# Shaping a minibinder for an AB hydrolase-1 domain-containing protein

The starting design is a 64-residue helical minibinder, and its target is an AB hydrolase-1 domain-containing protein. All structures and binding effects here are computed rather than measured.

Target: MPEHVTIESGGVTLPGDLTVPAPANGLVIFAHGSDSSRHSPRNQYVAHVLNDAGLATLLFDLLSPEEAADRRNVFDIPLLADRLAAAHRWMADRHGDLPIGYFGASTGGAAALWTAGSGTDEVRAVVSRGGRVDLAGERLPHVTAPTLLIVGELDADVLEFNRQARRRMQCATDLQVVAGATHLFSEPGTLEQVAVLARDWFTARLASEDL

Starting binder: GMTKLEILYLAMRIYALPPGSPEYERDLRLLRDIVRRSPEAAAFVRRQLDEEGFSADFAEEVFA

Computed backbone of the complex, before any changes:
Amino acid sequence: MPEHVTIESGGVTLPGDLTVPAPANGLVIFAHGSDSSRHSPRNQYVAHVLNDAGLATLLFDLLSPEEAADRRNVFDIPLLADRLAAAHRWMADRHGDLPIGYFGASTGGAAALWTAGSGTDEVRAVVSRGGRVDLAGERLPHVTAPTLLIVGELDADVLEFNRQARRRMQCATDLQVVAGATHLFSEPGTLEQVAVLARDWFTARLASEDL
Amino acid sequence: GMTKLEILYLAMRIYALPPGSPEYERDLRLLRDIVRRSPEAAAFVRRQLDEEGFSADFAEEVFA
């Protein structure tokens, strides 16, 4: 039952799919990876698990089709982070009583941490799945949101990049290695583990302050 | 030499440059040299180019 929405940023219109369960206890905004979009089946699977746990989700396109075709934009983390920040403020205007977290995949994980390290918007939690968190670079020491890093056991280079990035972070962090998983978490049961880990992280941190 | 992360950043930098520019050609030659001299670097670069949003044409240029 997603609502089709549009988010204006940087002179472009970014389509999104918003799902708000009744009742909703928090909001998770998804930052998709390179070569992906709001239609990512993996992100949609995770979002569904979050919706069943009472979390609203926004899946949106970080770039217009024209922008995504331009090589200059594909790895431009500050640009992707600006788009995530615009989505954040759009959601806060509509549902300002709900705490907001980010779920980022691959380059989207970098965008999530870059945005969370900006200090301009209140982000309560971040989850990164196979994230290129090293690309968040100078922002890593400034992230205050509790951050869960999920990496596949067989994704050895990305795992090492995540270990290095974690050493630069000052916030509460956890690194979960999913046995048998590669970069895409396409192996039986691995994406389900991602979804359960993300659900538990967000429900613990996006709950009302009386918890 | 260059770390895996530095090699990845070199590839990302080249990808954002105008194809055929002097900077593009210079940095592409450097990346080609790295992958030709080190089987470990070649394997790493191939995995990164396949897993990220690089075009197939770019991968062909790197491994030409």

Along binder helix 1, K4 forms a salt bridge with target D157, while L5, L8, Y9, M12 and Y15 cover target F161, D134, L135, F75 and R71. On helix 3, F44 and R47 meet target D157, and Q48, E51 and E52 gather around target R132. The following loop reaches target S34, F75 and R71.

Each design is compared with the reference, meaning the best design so far.

## Design 1: E51Q and E52M

Problem: Both binder glutamates form salt bridges with target R132. E51 also lies near the target's acidic D155, while E52 hydrogen-bonds to target S34 and S106. Which way does predicted binding move with E51Q and E52M?

Solution: Upward, and this becomes the reference. Q51 hydrogen-bonds to target R132, D155 and H183, and M52 rests against target F75 and R132. Less repulsion and a greasier neighbour for the aromatic ring may both help, but their effects cannot be separated.

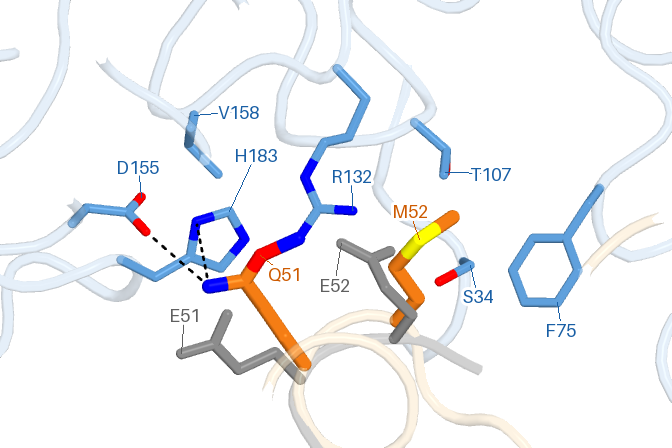
E51Q and E52M, with old side chains gray, new ones orange, and target residues including F75, R132, D155 and H183 blue. In every panel, a dashed line is a polar contact in that particular model; a bond that most other predictions lack is treated as absent in the text.

## Design 2: L8N and A16L

Problem: On binder helix 1, L8 grazes target R132, D134 and L135, and A16 grazes target R71 and R72. What do L8N and A16L do to predicted affinity?

Solution: They lower it sharply, and the reference stands. No reliable pose emerges. Asparagine may weaken the helix, or leucine may crowd the interface edge.

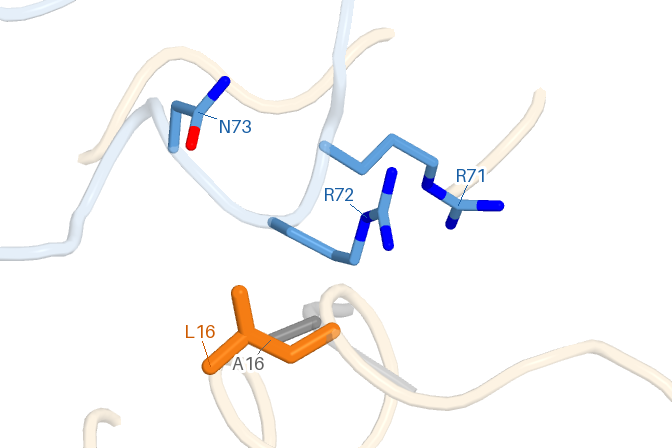
A16L laid onto the earlier pose, near target R71, R72 and N73.

## Design 3: R47E

Problem: R47, on binder helix 3, forms a salt bridge with target D157. If built, would the R47E variant be expected to outbind the reference?

Solution: Most likely, yes, and the change is kept. Binder Y9 and S55 gain hydrogen bonds to target D134 and R71 respectively. However, E47 now faces a like charge, and binder Q48 and Q51 lose hydrogen bonds. The contacts do not readily explain the improvement.

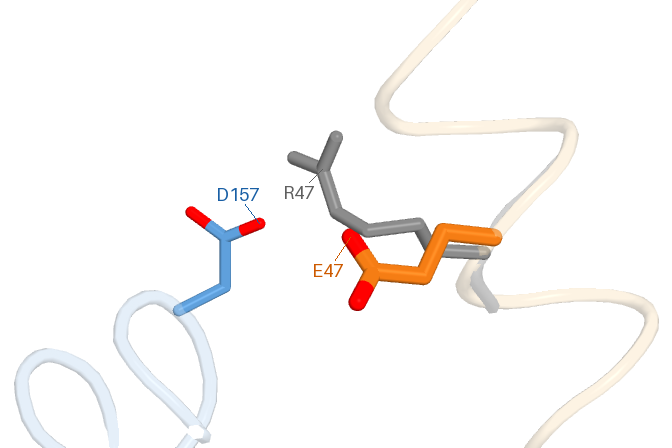
R47E beside target D157.

## Design 4: M12R and D57E

Problem: Binder M12 lies against target F75 and L135, while D57, on helix 4, skims target R71. Where does modelled binding go with M12R and D57E?

Solution: Steeply downward, with no dependable pose, so neither is kept. Arginine may be unwelcome on a hydrophobic patch near the target's positive R132, though D57E could contribute.

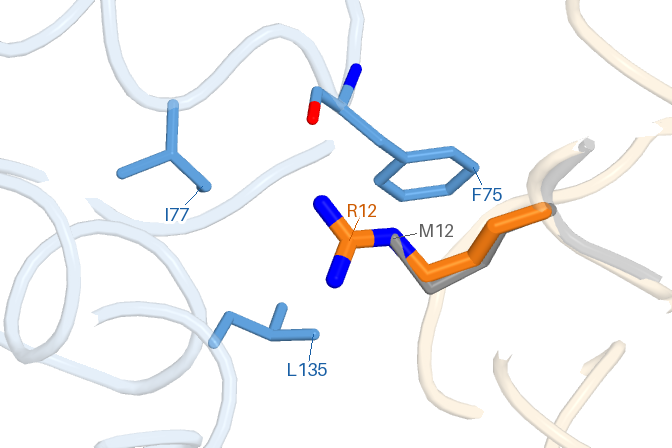
M12R overlaid on the earlier pose, with target F75, I77 and L135.

## Design 5: M12F and Q51M

Problem: Binder M12 touches target F75 and L135, and binder Q51 hydrogen-bonds to target D155 beside H183. How do M12F and Q51M affect computed affinity?

Solution: They reduce it greatly and are dropped. The binder's placement is uncertain. A rigid ring may fit poorly at position 12, and methionine cannot replace glutamine's hydrogen bond.

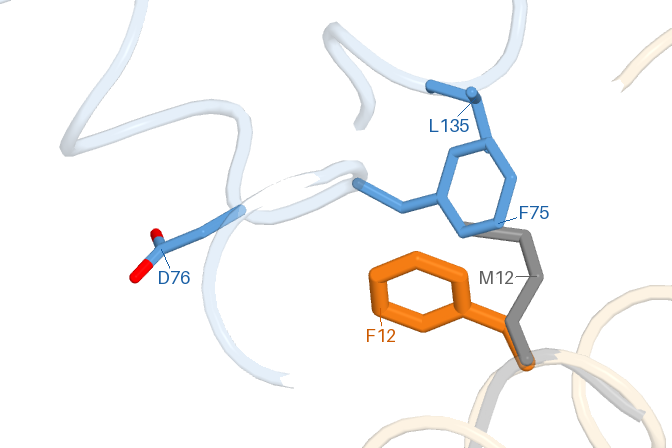
M12F laid onto the earlier pose, with target F75, D76 and L135.

## Design 6: L5A and M52D

Problem: Binder L5 contacts target D134 and F161, and binder M52 contacts target F75 and R132. Would a variant with L5A and M52D be predicted to beat the reference?

Solution: Probably not; it falls far short, and the reference holds. Without a trustworthy pose, one plausible reading is that both changes remove nonpolar cover from the target's aromatic rings.

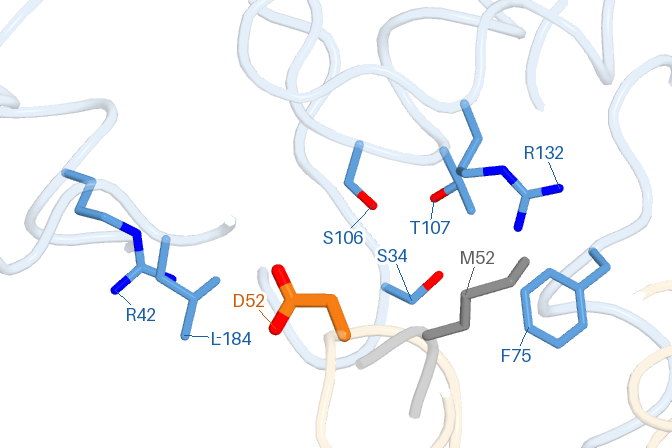
M52D among target residues including S34, F75, S106 and R132.

## Design 7: F54Y

Problem: F54, in the binder's loop, leans on target F75. In which direction does F54Y move predicted binding?

Solution: Far downward, so F54 stays. No convincing pose is found. Tyrosine adds only a hydroxyl, suggesting that this spot lacks the room or a hydrogen-bond partner for it.

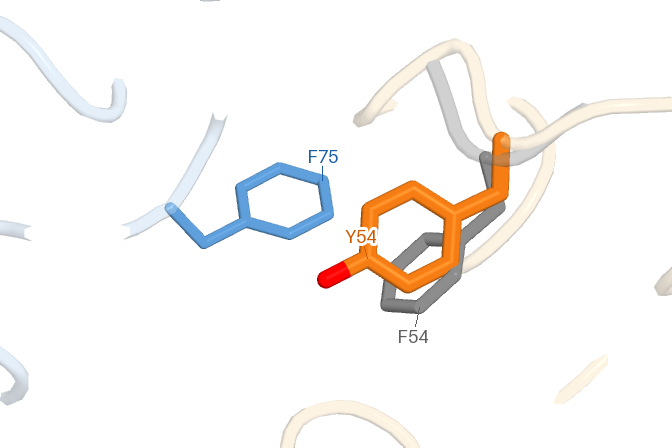
F54Y overlaid on the earlier pose, beside target F75.

## Design 8: F44W and F58E

Problem: Binder F44 sits against target D157 and F161, while F58, on helix 4, brushes target R71. What do F44W and F58E do to expected affinity?

Solution: They cut it severely and are discarded. The pose is unresolved. Tryptophan may be too large, or glutamate may disturb the binder's own packing.

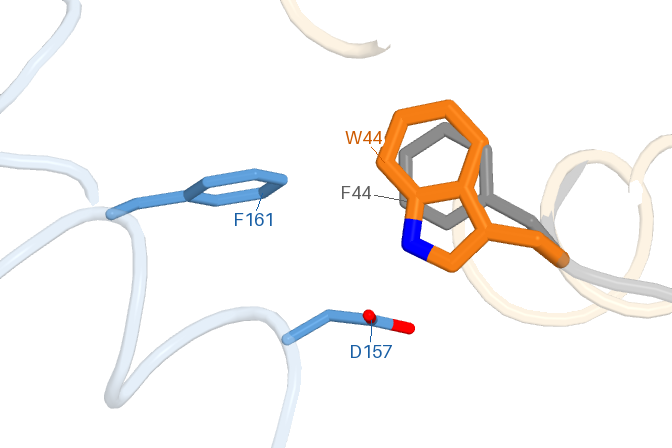
F44W laid onto the earlier pose, with target D157 and F161.

## Design 9: S55E

Problem: S55, in the binder's loop, hydrogen-bonds to target R71. If made, would the S55E variant be expected to bind better than the reference?

Solution: Probably not; it trails badly, and the reference is unchanged. E55 forms a salt bridge with target R71, binder Q48 regains a hydrogen bond to target R132, and binder Y9 loses one to target D134. These shifts do not explain so large a drop.

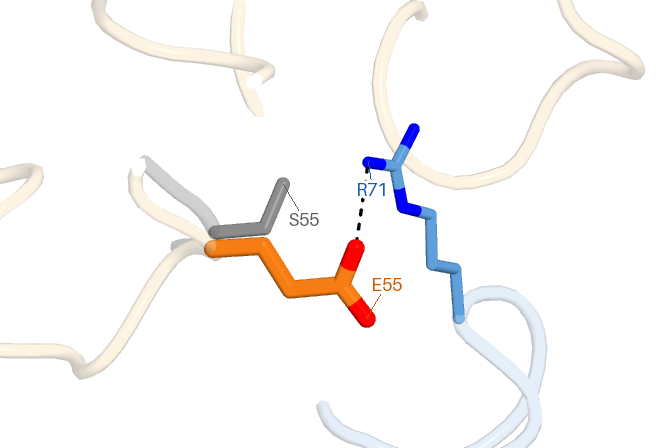
S55E beside target R71.

## Design 10: L5A and Q51D

Problem: Binder L5 covers target D134 and F161, and binder Q51 hydrogen-bonds to target D155. Which way does computed binding go with L5A and Q51D?

Solution: Sharply downward, so neither carries forward. A5 hardly reaches target F161, and D51 puts negative charge beside target D155. Binder K4 also leaves target F161, and Y9 loses its bond to the target D134 backbone. Looser packing and repulsion probably combine.

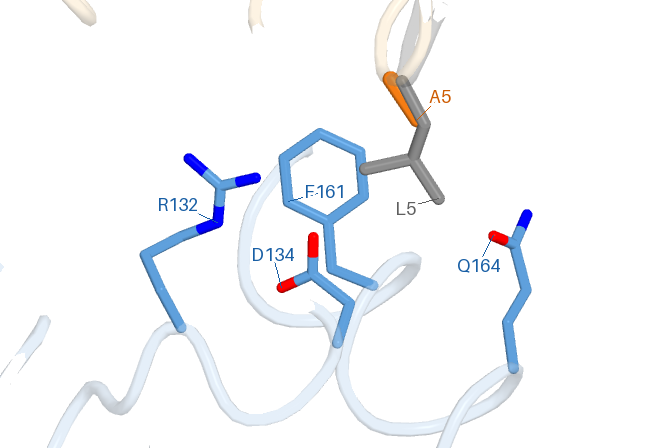
L5A with target R132, D134, F161 and Q164.

## Design 11: A16S and F54K

Problem: Binder A16 lightly touches target R72, and binder F54 meets target F75. What happens to predicted affinity with A16S and F54K?

Solution: It falls heavily, with no settled pose, and both are dropped. As with F54Y, added polarity may spoil a nonpolar contact, although A16S could share responsibility.

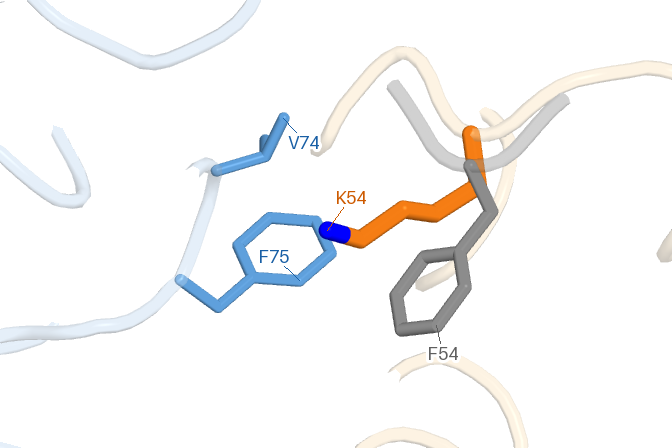
F54K overlaid on the earlier pose, near target V74 and F75.

## Design 12: Y15L and Y24F

Problem: Binder Y15 rests on target R71 and F75, while Y24, on helix 2, just reaches target R71. Would Y15L with Y24F be predicted to outbind the reference?

Solution: Probably not; it lags far behind, and both tyrosines stay. No pose is reliable. Leucine may lack the broad, flat surface that position 15 needs, but neither change is tested alone.

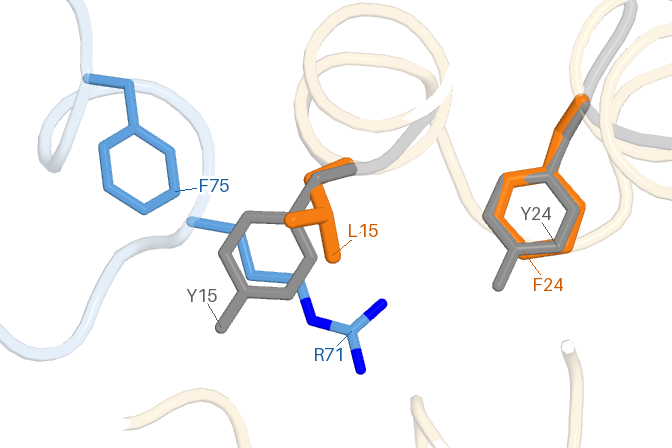
Y15L and Y24F laid onto the earlier pose, with target R71 and F75.

## Design 13: M12E and S55E

Problem: Binder M12 contacts target F75 and L135, and binder S55 hydrogen-bonds to target R71. Where does modelled binding move with M12E and S55E?

Solution: Upward, giving a new reference. E12 still touches target F75 and forms a salt bridge with target R132, while E55 pairs with target R71. Binder L8 gains packing against target R132 and F161, and Y9 against target D134. Because S55E alone does badly on the same reference, M12E makes the difference here, plausibly by anchoring helix 1. Its effect without S55E is unknown.

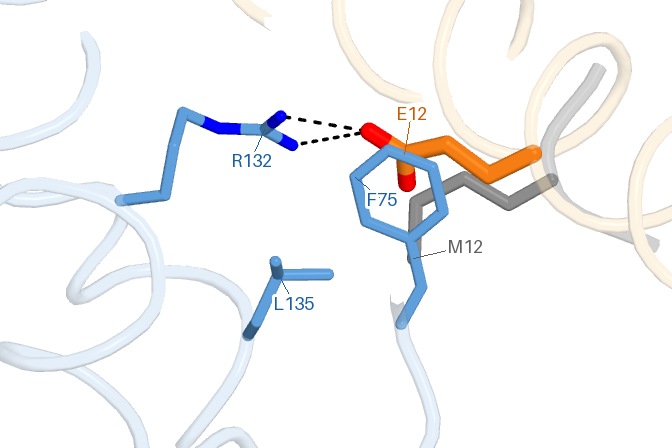
M12E with target F75, R132 and L135.

## Design 14: L5K and F44L

Problem: Binder L5 and F44 both touch target F161, along with target D134 and D157 respectively. What do L5K and F44L do to computed affinity?

Solution: They lower it greatly and are not kept. The pose is uncertain, but adding charge and removing a ring may break up the hydrophobic cluster around target F161.

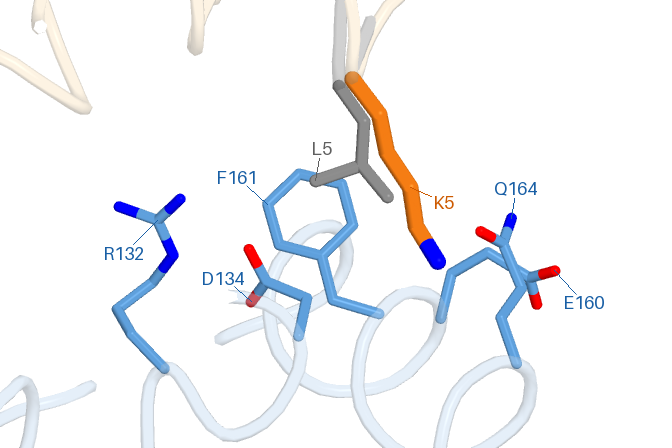
L5K overlaid on the earlier pose, near target residues including D134, E160 and F161.

## Design 15: E47R and Q48I

Problem: Binder E47 lies near target D157, and binder Q48 skims target D157, V158 and F161. If built, would E47R with Q48I be expected to beat the reference?

Solution: Probably not; it falls short, and the reference remains. R47 restores the salt bridge and binder Y24 hydrogen-bonds to target R71, but I48 finds no lasting contact and binder M52 loses target F75. This agrees with the earlier preference for E47, though Q48I may also matter.

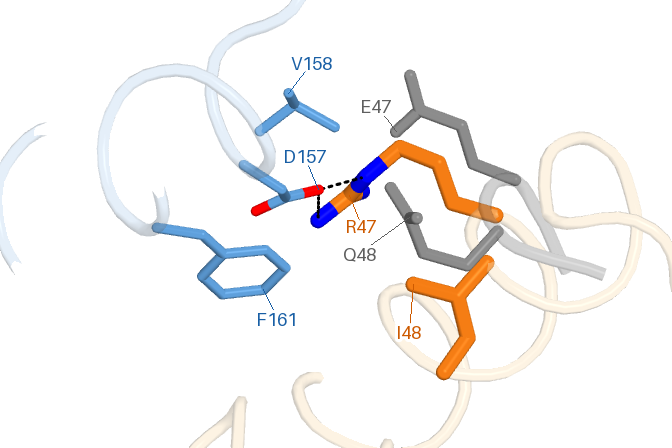
E47R and Q48I with target D157, V158 and F161.

## What this target wants from a binder

Design 13 is the overall best and is predicted to bind far better than the start. It carries M12E, R47E, E51Q, E52M and S55E.

Final binder: GMTKLEILYLAERIYALPPGSPEYERDLRLLRDIVRRSPEAAAFVREQLDQMGFEADFAEEVFA

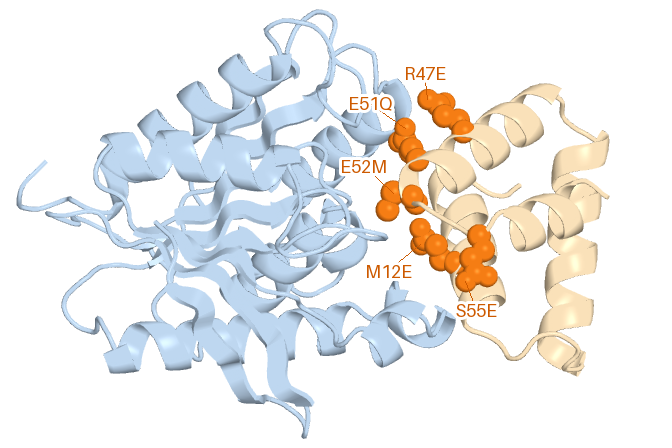
The final complex, with the target pale blue, the binder pale orange and side chains that differ from the start as orange spheres.

The predictions favor nonpolar cover for two target rings: binder L5, L8 and F44 around F161, and binder Y15, M52 and F54 around F75. Polar contacts border these patches. Binder K4 pairs with target D157, Y9 with target D134, and neutral Q51 with target D155. The binder's acids meet the target's arginines, E12 at R132 and E55 and D57 at R71, with E55 favored only alongside E12.

The predictions disfavor a hydroxyl on binder F54. Paired changes also suggest avoiding a small or charged residue at binder position 5, arginine or phenylalanine at 12, and acids at 51 or 52. An added salt bridge does not guarantee better predicted binding: at position 47, glutamate is favored even though arginine pairs with target D157.